Interviewer: The target is a DUF3791 domain-containing protein from the Terrabacteria group: MTELEHRQIDFSVFVLYRLAERWNKSVPETYRILDKADALDGYLIPGYDMLHTLGSEYLINDVTDYVRDHGALV

The starting antibody Fv, numbered sequentially along each chain, is: VH: QVQLQQSGPRLVRPSQTLSLTCAISGDSVSNTDHAWNWIRQSPSRGLEWLGYTFYNGKWRNDYAVSVKSRITVNPDTSRNQFTLQLNSVTPEDTALYYCARGGTNGYFDYWGQGTLVTVSS VL: QSALTQPASVSGSPGQSITISCTGTSSDVYSMNYVSWYQQHPDKAPKVLLYYVSERVSGVSSRFSGSKSGNTASLTISGLQAEDQADYHCSSPGDEDGTVFGGGTKLTVL

In silico complex, binder last:
């Protein structure tokens, strides 16, 4: 696993746990919501280079908007 | 060669609006890889991030909590520049103002030359 | 992070090593993985030295190195030279702000 791949995974895990807190849901349920919206491979990973540079409140709001645009009720 | 060239007035009276411009050469303000930032520096507060604009399919903004009610950062694609508007200034807004490019590695790699803005009667 | 704390000043003699600390106030240590360090000489804009805690920007001397333990990042300057006399700033992603800077450290080379 490359250094970039490690950073992308660590970033995605960070986002996952912050969203679980924000949405008041378990981590497994939060993961299923992200997976259904294809937010990991379709947004967080491809967008890592810019997204990881943002403040965490902005980022969490931005990902929430992303999953809502893909049909999630959060 | 990326260069950021600042312009704008250096003296502003209290309650007025501080307006600064940052002209970009060697890059595009709409480049999706970069965020365009304003940062100021004063002896009492050090370096202080104020806000940015960037394009990722639409124009996005975020601002520091301390100035969020008074600040606007706008891109100008036709002139390849971005601006700072800070409303209702007080002497506490006296500072050296920088524009800076934020890169994908999360640091500010290019900075303008700085504009010392004094807010005084 | 919501704030980053640096010592106000440090000093060292030519040839020695010095270390500057940067400590976050948040229990969330994740953002400390993205600490950058800047050098600023008088009347000049800051110049980035390190990012991602320990990665040197191209052209930066290997005398500059970085590390992190928990919520504290450190910049180490080895083989101290007169030209290293400057202010040094750390930064990280913020909780509510996009970026948070430390208060800065004045390095004096004696």
């Amino acid at each position: 696993m490359t250094e970039l791949e490690h950073r992308q995974i660590d970033f995605s895990v960070f986002v996952l746990y912050r969203l679980a807190e924000r949405w008041n849901k378990s981590v497994p349920e939060t993961y299923r919501i992200l997976d259904k919206a294809d937010a990991l491979d379709g947004y967080l990973i491809p967008g890592y280079d810019m997204l990881h540079t943002l403040g965490s409140e902005y980022l969490i709001n931005d990902v929430t908007d992303y999953v809502r645009d893909h049909g999630a009720l959060v | 060669q990326v260069q950021l060239q600042q312009s704008g007035p250096r003296l502003v009276r209290p309650s007025q609006t501080l307006s600064l411009t940052c002209a970009i050469s060697g890059d595009s303000v709409s480049n999706t890889d970069h965020a365009w930032n304003w940062i100021r520096q004063s002896p009492s507060r050090g370096l202080e991030w104020l806000g940015y604009t960037f394009y990722n399919g639409k124009w996005r903004n975020d601002y520091a909590v301390s100035v969020k009610s008074r600040i606007t950062v706008n891109p100008d694609t036709s002139r390849n520049q971005f601006t700072l508007q800070l409303n209702s200034v007080t002497p506490e807004d006296t500072a050296l103002y920088y524009c800076a490019r934020g890169g994908t590695n999360g640091y500010f790699d290019y900075w303008g030359q700085g504009t010392l803005v004094t807010v005084s009667s | 992070q919501s704030a980053l704390t640096q010592p106000a000043s440090v000093s060292g003699s030519p040839g020695q090593s010095i270390t500057i600390s940067c400590t976050g106030t948040s229990s969330d240590v994740y953002s400390m993985n993205y600490v950058s360090w800047y050098q600023q000489h008088p009347d000049k804009a800051p110049k980035v030295l390190l990012y991602y805690v320990s990665e040197r920007v191209s052209g930066v001397s290997s005398r500059f190195s970085g590390s992190k333990s928990g919520n504290t990042a450190s910049l180490t300057i080895s083989g101290l030279q007169a030209e290293d006399q400057a202010d040094y700033h750390c930064s990280s992603p913020g909780d509510e702000d996009g970026t948070v800077f430390g208060g800065g450290t004045k390095l004096t080379v004696l």

Designer: All structures and binding effects here are predicted from modelled interfaces rather than measured.

Interviewer: The first trial is VH R60E, in CDR-H2, where the arginine forms a salt bridge with target D62. Does it undermine what our starting template does well?

Designer: Yes, predicted binding falls sharply. No reliable pose emerges, but reversing the charge probably turns attraction to target D62 into repulsion.

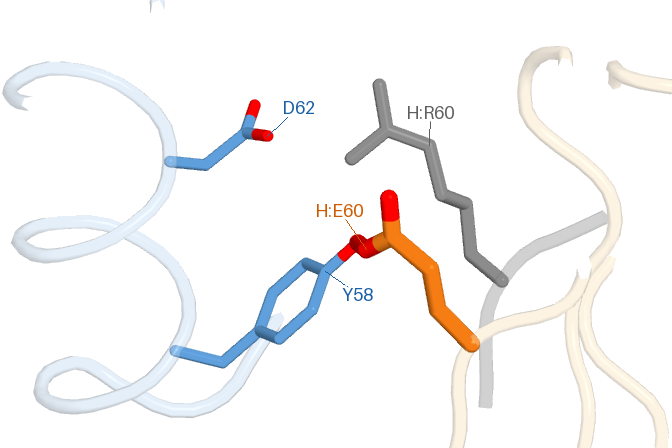
VH R60E near target Y58 and D62, with the old side chain gray, the new one orange and target residues blue. Each close-up shows one of several predicted models, with close polar atoms joined by dashes; the description keeps to bonds found in a majority of the models.

Interviewer: VL D28, in CDR-L1, pairs with target R18. Would VL D28P leave the antibody binding any differently?

Designer: Yes, it is predicted to bind far more weakly, with an uncertain pose. Proline removes the charge and constrains the backbone, and either could be responsible.

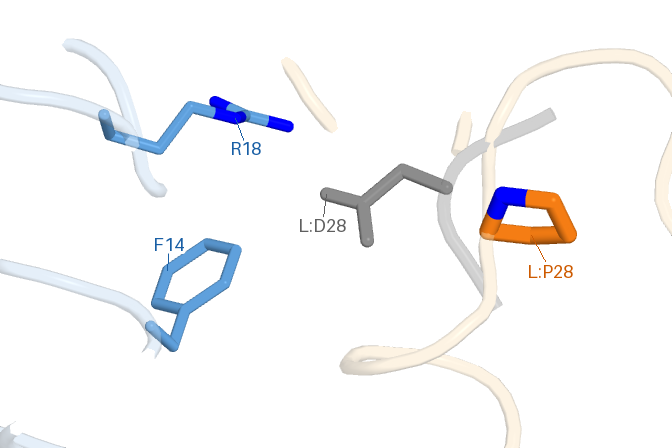
VL D28P beside target F14 and R18.

Interviewer: VH G106, in CDR-H3, just grazes target T53. Does VH G106Q favour binding or disfavour it?

Designer: It strongly disfavours it in the prediction. The new contacts are unclear, though there may be no room for glutamine.

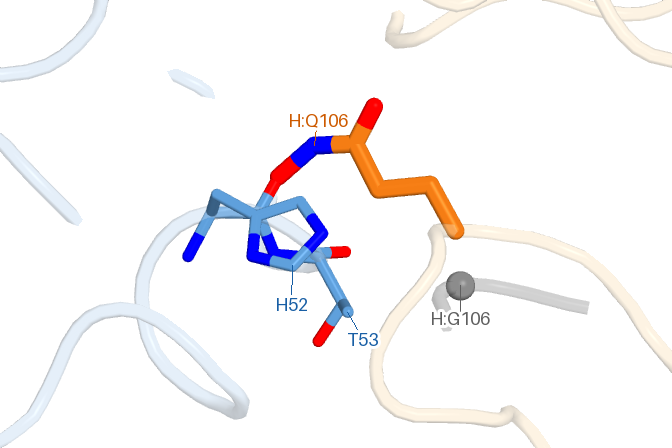
VH G106Q with target H52 and T53.

Interviewer: VH G103, in the same loop, also brushes target T53. Is the binder improved by VH G103S?

Designer: It appears not; predicted binding hardly changes. Serine keeps that faint contact, so a small side chain seems to fit without contributing. The template keeps glycine.

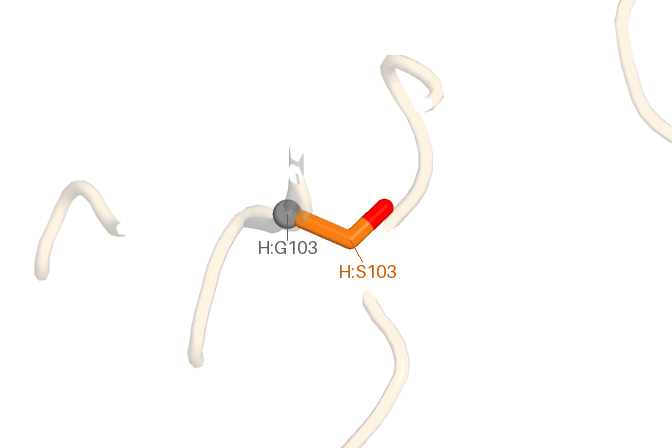
VH G103S, with no target residue near enough to draw.

Interviewer: VL G98, in CDR-L3, lightly touches target T53, L54 and G55. What's VL G98A likely to do to binding?

Designer: Likely diminish it. Without a dependable pose, I can only infer that the added methyl crowds the target or disturbs a turn suited to glycine.

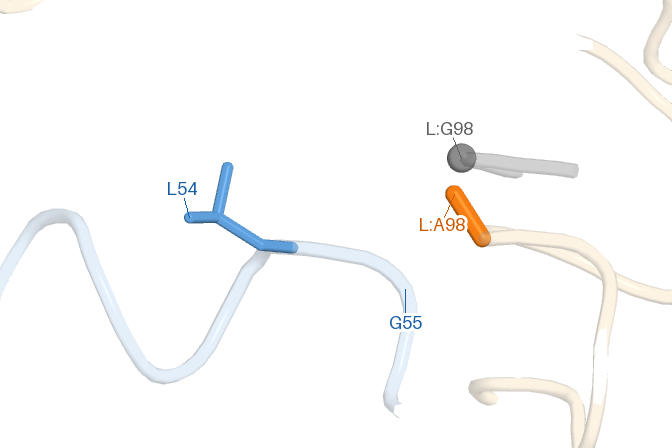
VL G98A next to target L54 and G55.

Interviewer: VH T104, in CDR-H3, rests against target D49. Does VH T104R undermine the template?

Designer: No, it is predicted to keep pace. Arginine retains the packing and adds a salt bridge to target D49, perhaps offset by the cost of restraining a flexible, hydrated side chain. Threonine stays.

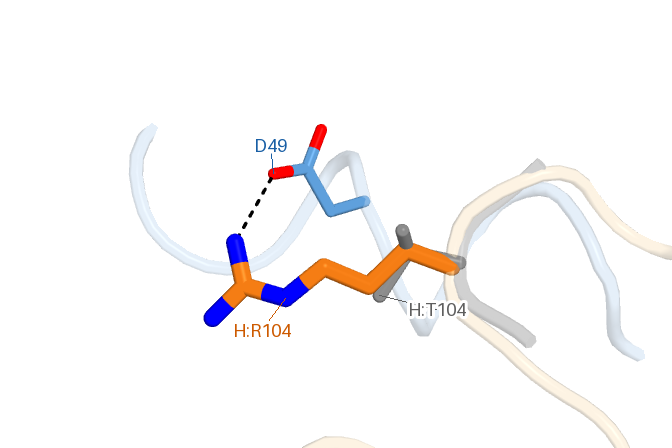
VH T104R beside target D49.

Interviewer: VL Y52, in CDR-L2, lies against target R7 and hydrogen-bonds to target H52. Would VL Y52F bind any differently?

Designer: No, essentially no differently, by prediction. The hydrogen bond goes, the ring still meets target R7, and VH A35 gains packing against target M50. The hydroxyl seems dispensable, but the template is unchanged.

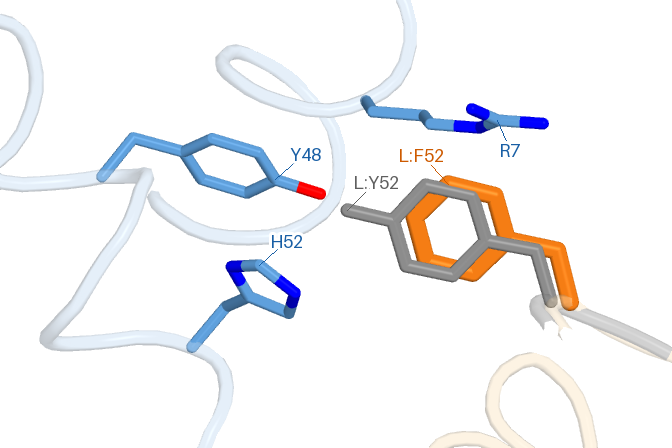
VL Y52F among target R7, Y48 and H52.

Interviewer: VH H34, in CDR-H1, only skims target M50. Does VH H34A favour binding or disfavour it?

Designer: It favours predicted binding and enters the template. Alanine also only skims target M50, whose packing partner switches from VH F54 to VH T104. The smaller residue may let neighbouring loops settle differently, though its own contacts don't explain the gain.

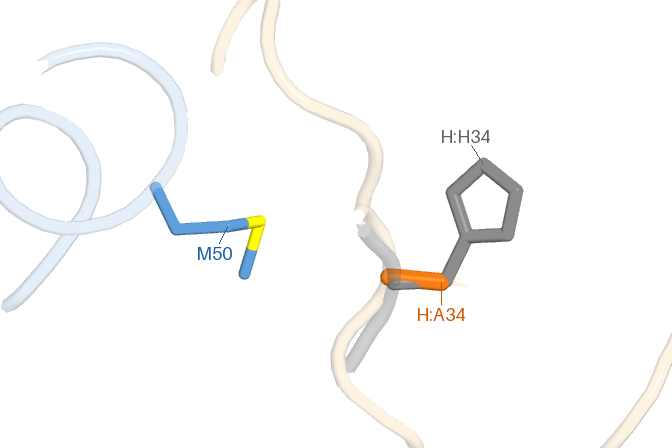
VH H34A near target M50.

Interviewer: VL D95, in CDR-L3, makes backbone hydrogen bonds with target S56 and E57. Is the binder improved by VL D95Y?

Designer: It appears not; modelled binding worsens. Backbone bonds to both residues persist, with an extra one to target S56, but VL D28 loses its salt bridge to target R18. The bulky, neutral ring may unsettle that neighbourhood.

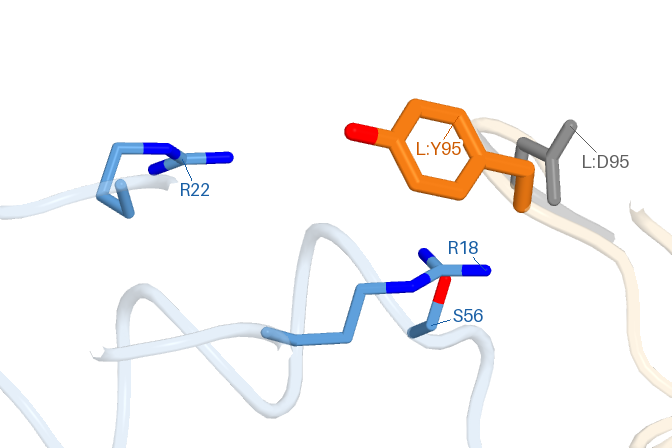
VL D95Y with target R18, R22 and S56.

Interviewer: In this template, VH R60 leans on target Y58 while pairing with target D62. What's VH R60T likely to do?

Designer: Likely diminish binding. Threonine keeps the contact with target Y58, and VH F54 regains target M50, but the salt bridge disappears. Together with VH R60E, this suggests the positive charge matters.

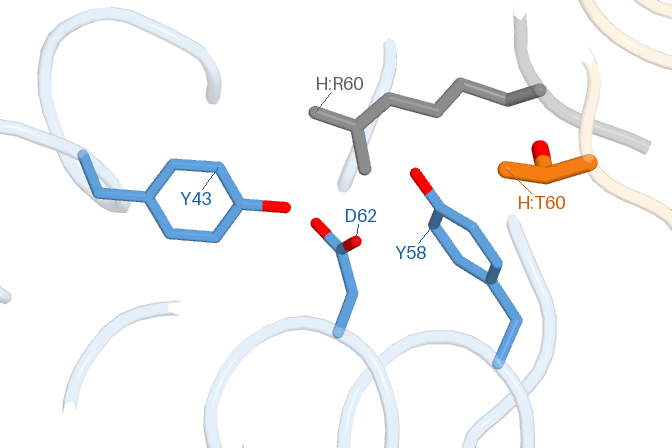
VH R60T near target Y43, Y58 and D62.

Interviewer: VH A35, in CDR-H1, makes marginal contact with target M50. Does VH A35L undermine what the template does well?

Designer: No, it builds on it, with a large predicted gain, and is carried forward. Leucine packs against target M50, while VH T104 lets go of it. VH R60 gains a hydrogen bond to target Y58, and VL D95 rearranges its bonding to target S56. The longer hydrophobic side chain probably fills space beside the methionine that alanine leaves empty.

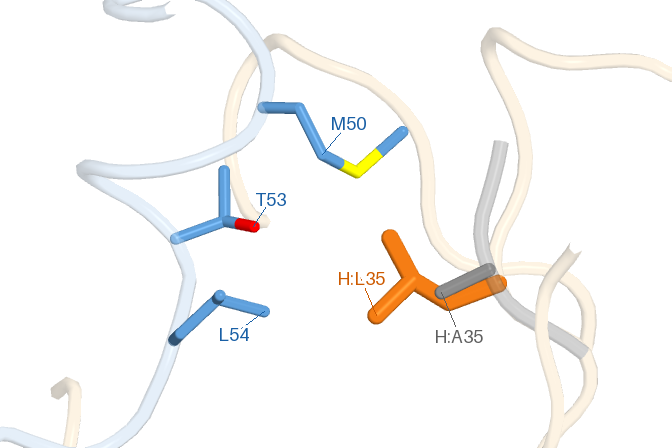
VH A35L with target M50, T53 and L54.

Interviewer: VH T32, also in CDR-H1, scarcely reaches target M50. Would VH T32S change binding?

Designer: No, essentially no change is predicted. Serine's contact is just as slight, so threonine's methyl probably does little here. The substitution isn't kept.

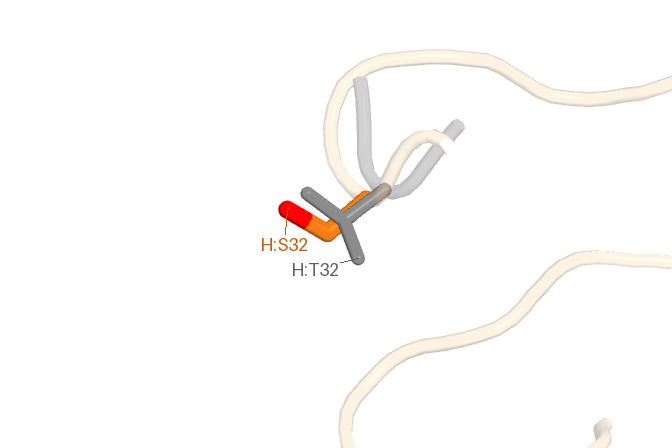
VH T32S, with no target residue close enough to show.

Interviewer: VL E96, in CDR-L3, grazes target E57. Does VL E96D favour binding or disfavour it?

Designer: Neither, the prediction suggests, so glutamate stays. Aspartate sits close to the like charge of target E57, but exchanging one acid for another probably changes little overall.

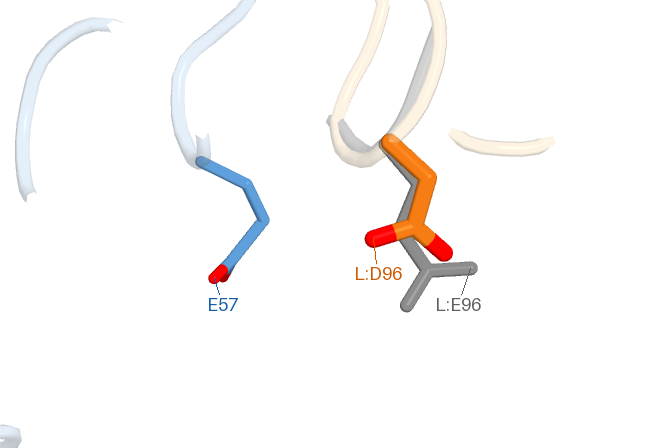
VL E96D beside target E57.

Interviewer: VL G98 still brushes target T53, L54 and G55. Is the current template improved by VL G98A?

Designer: It appears not; predicted binding worsens greatly. Alanine grazes only target T53 and G55, and VL G94 and D95 lose their hydrogen bonds to target S56. A methyl that displaces this loop would fit the losses on both templates.

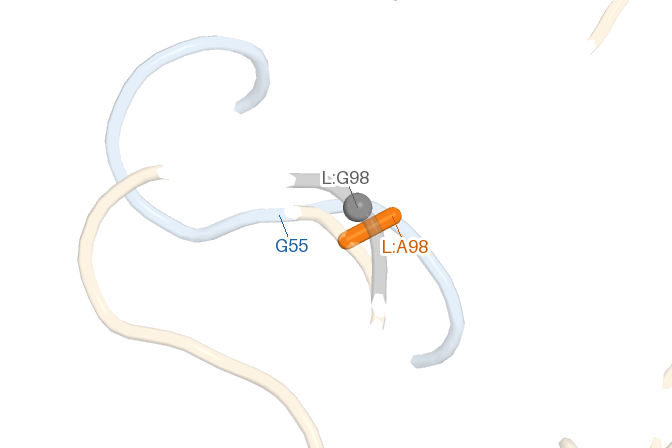
VL G98A next to target G55.

Interviewer: VH N105, in CDR-H3, has no persistent contact with the target. What's VH N105K likely to do to binding?

Designer: Likely enhance it, so it joins the template. Lysine has no lasting contact either, although VH F54 again packs against target M50. Longer-range attraction to the acidic target is possible, but the contacts don't settle the cause.

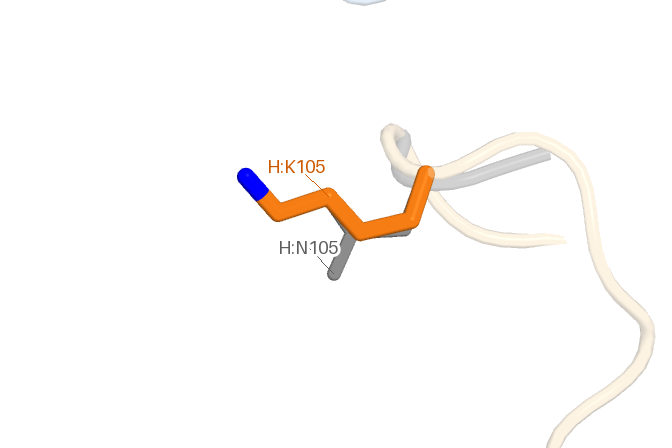
VH N105K, with no target residue within drawing range.

Interviewer: Which design ranks best overall?

Designer: The one carrying VH H34A, A35L and N105K, predicted to bind far better than the start: VH: QVQLQQSGPRLVRPSQTLSLTCAISGDSVSNTDALWNWIRQSPSRGLEWLGYTFYNGKWRNDYAVSVKSRITVNPDTSRNQFTLQLNSVTPEDTALYYCARGGTKGYFDYWGQGTLVTVSS VL: QSALTQPASVSGSPGQSITISCTGTSSDVYSMNYVSWYQQHPDKAPKVLLYYVSERVSGVSSRFSGSKSGNTASLTISGLQAEDQADYHCSSPGDEDGTVFGGGTKLTVL

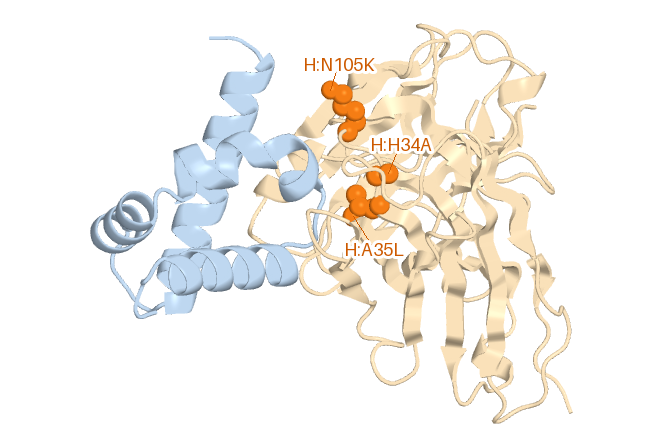
The whole final complex, with the target pale blue, the binder pale orange and side chains that differ from the start as orange spheres.

Interviewer: What does this target want from a binder?

Designer: The predictions favour hydrophobic cover for target M50 and L54: leucine at VH 35 against the methionine, VH Y52 against the leucine, and VH F54 against both. They also favour arginine at VH 60, facing target D62. Alanine at VH 34 and lysine at VH 105 help, apparently indirectly.

On VL, aromatic rings meet the target's helices. VL Y30 covers target D10, F11 and F14, VL Y34 engages target Y48 and H52, and VL Y52 rests on target R7, where phenylalanine serves about equally. VL G94 and D95 hold target S56, and the latter also target E57, through backbone hydrogen bonds.

The predictions argue against enlarging VL G98, placing glutamine at VH 106 or tyrosine at VL 95, and removing the positive charge at VH 60. They also disfavour proline at VL 28, perhaps for its backbone effect, since the final interface does without that position's salt bridge.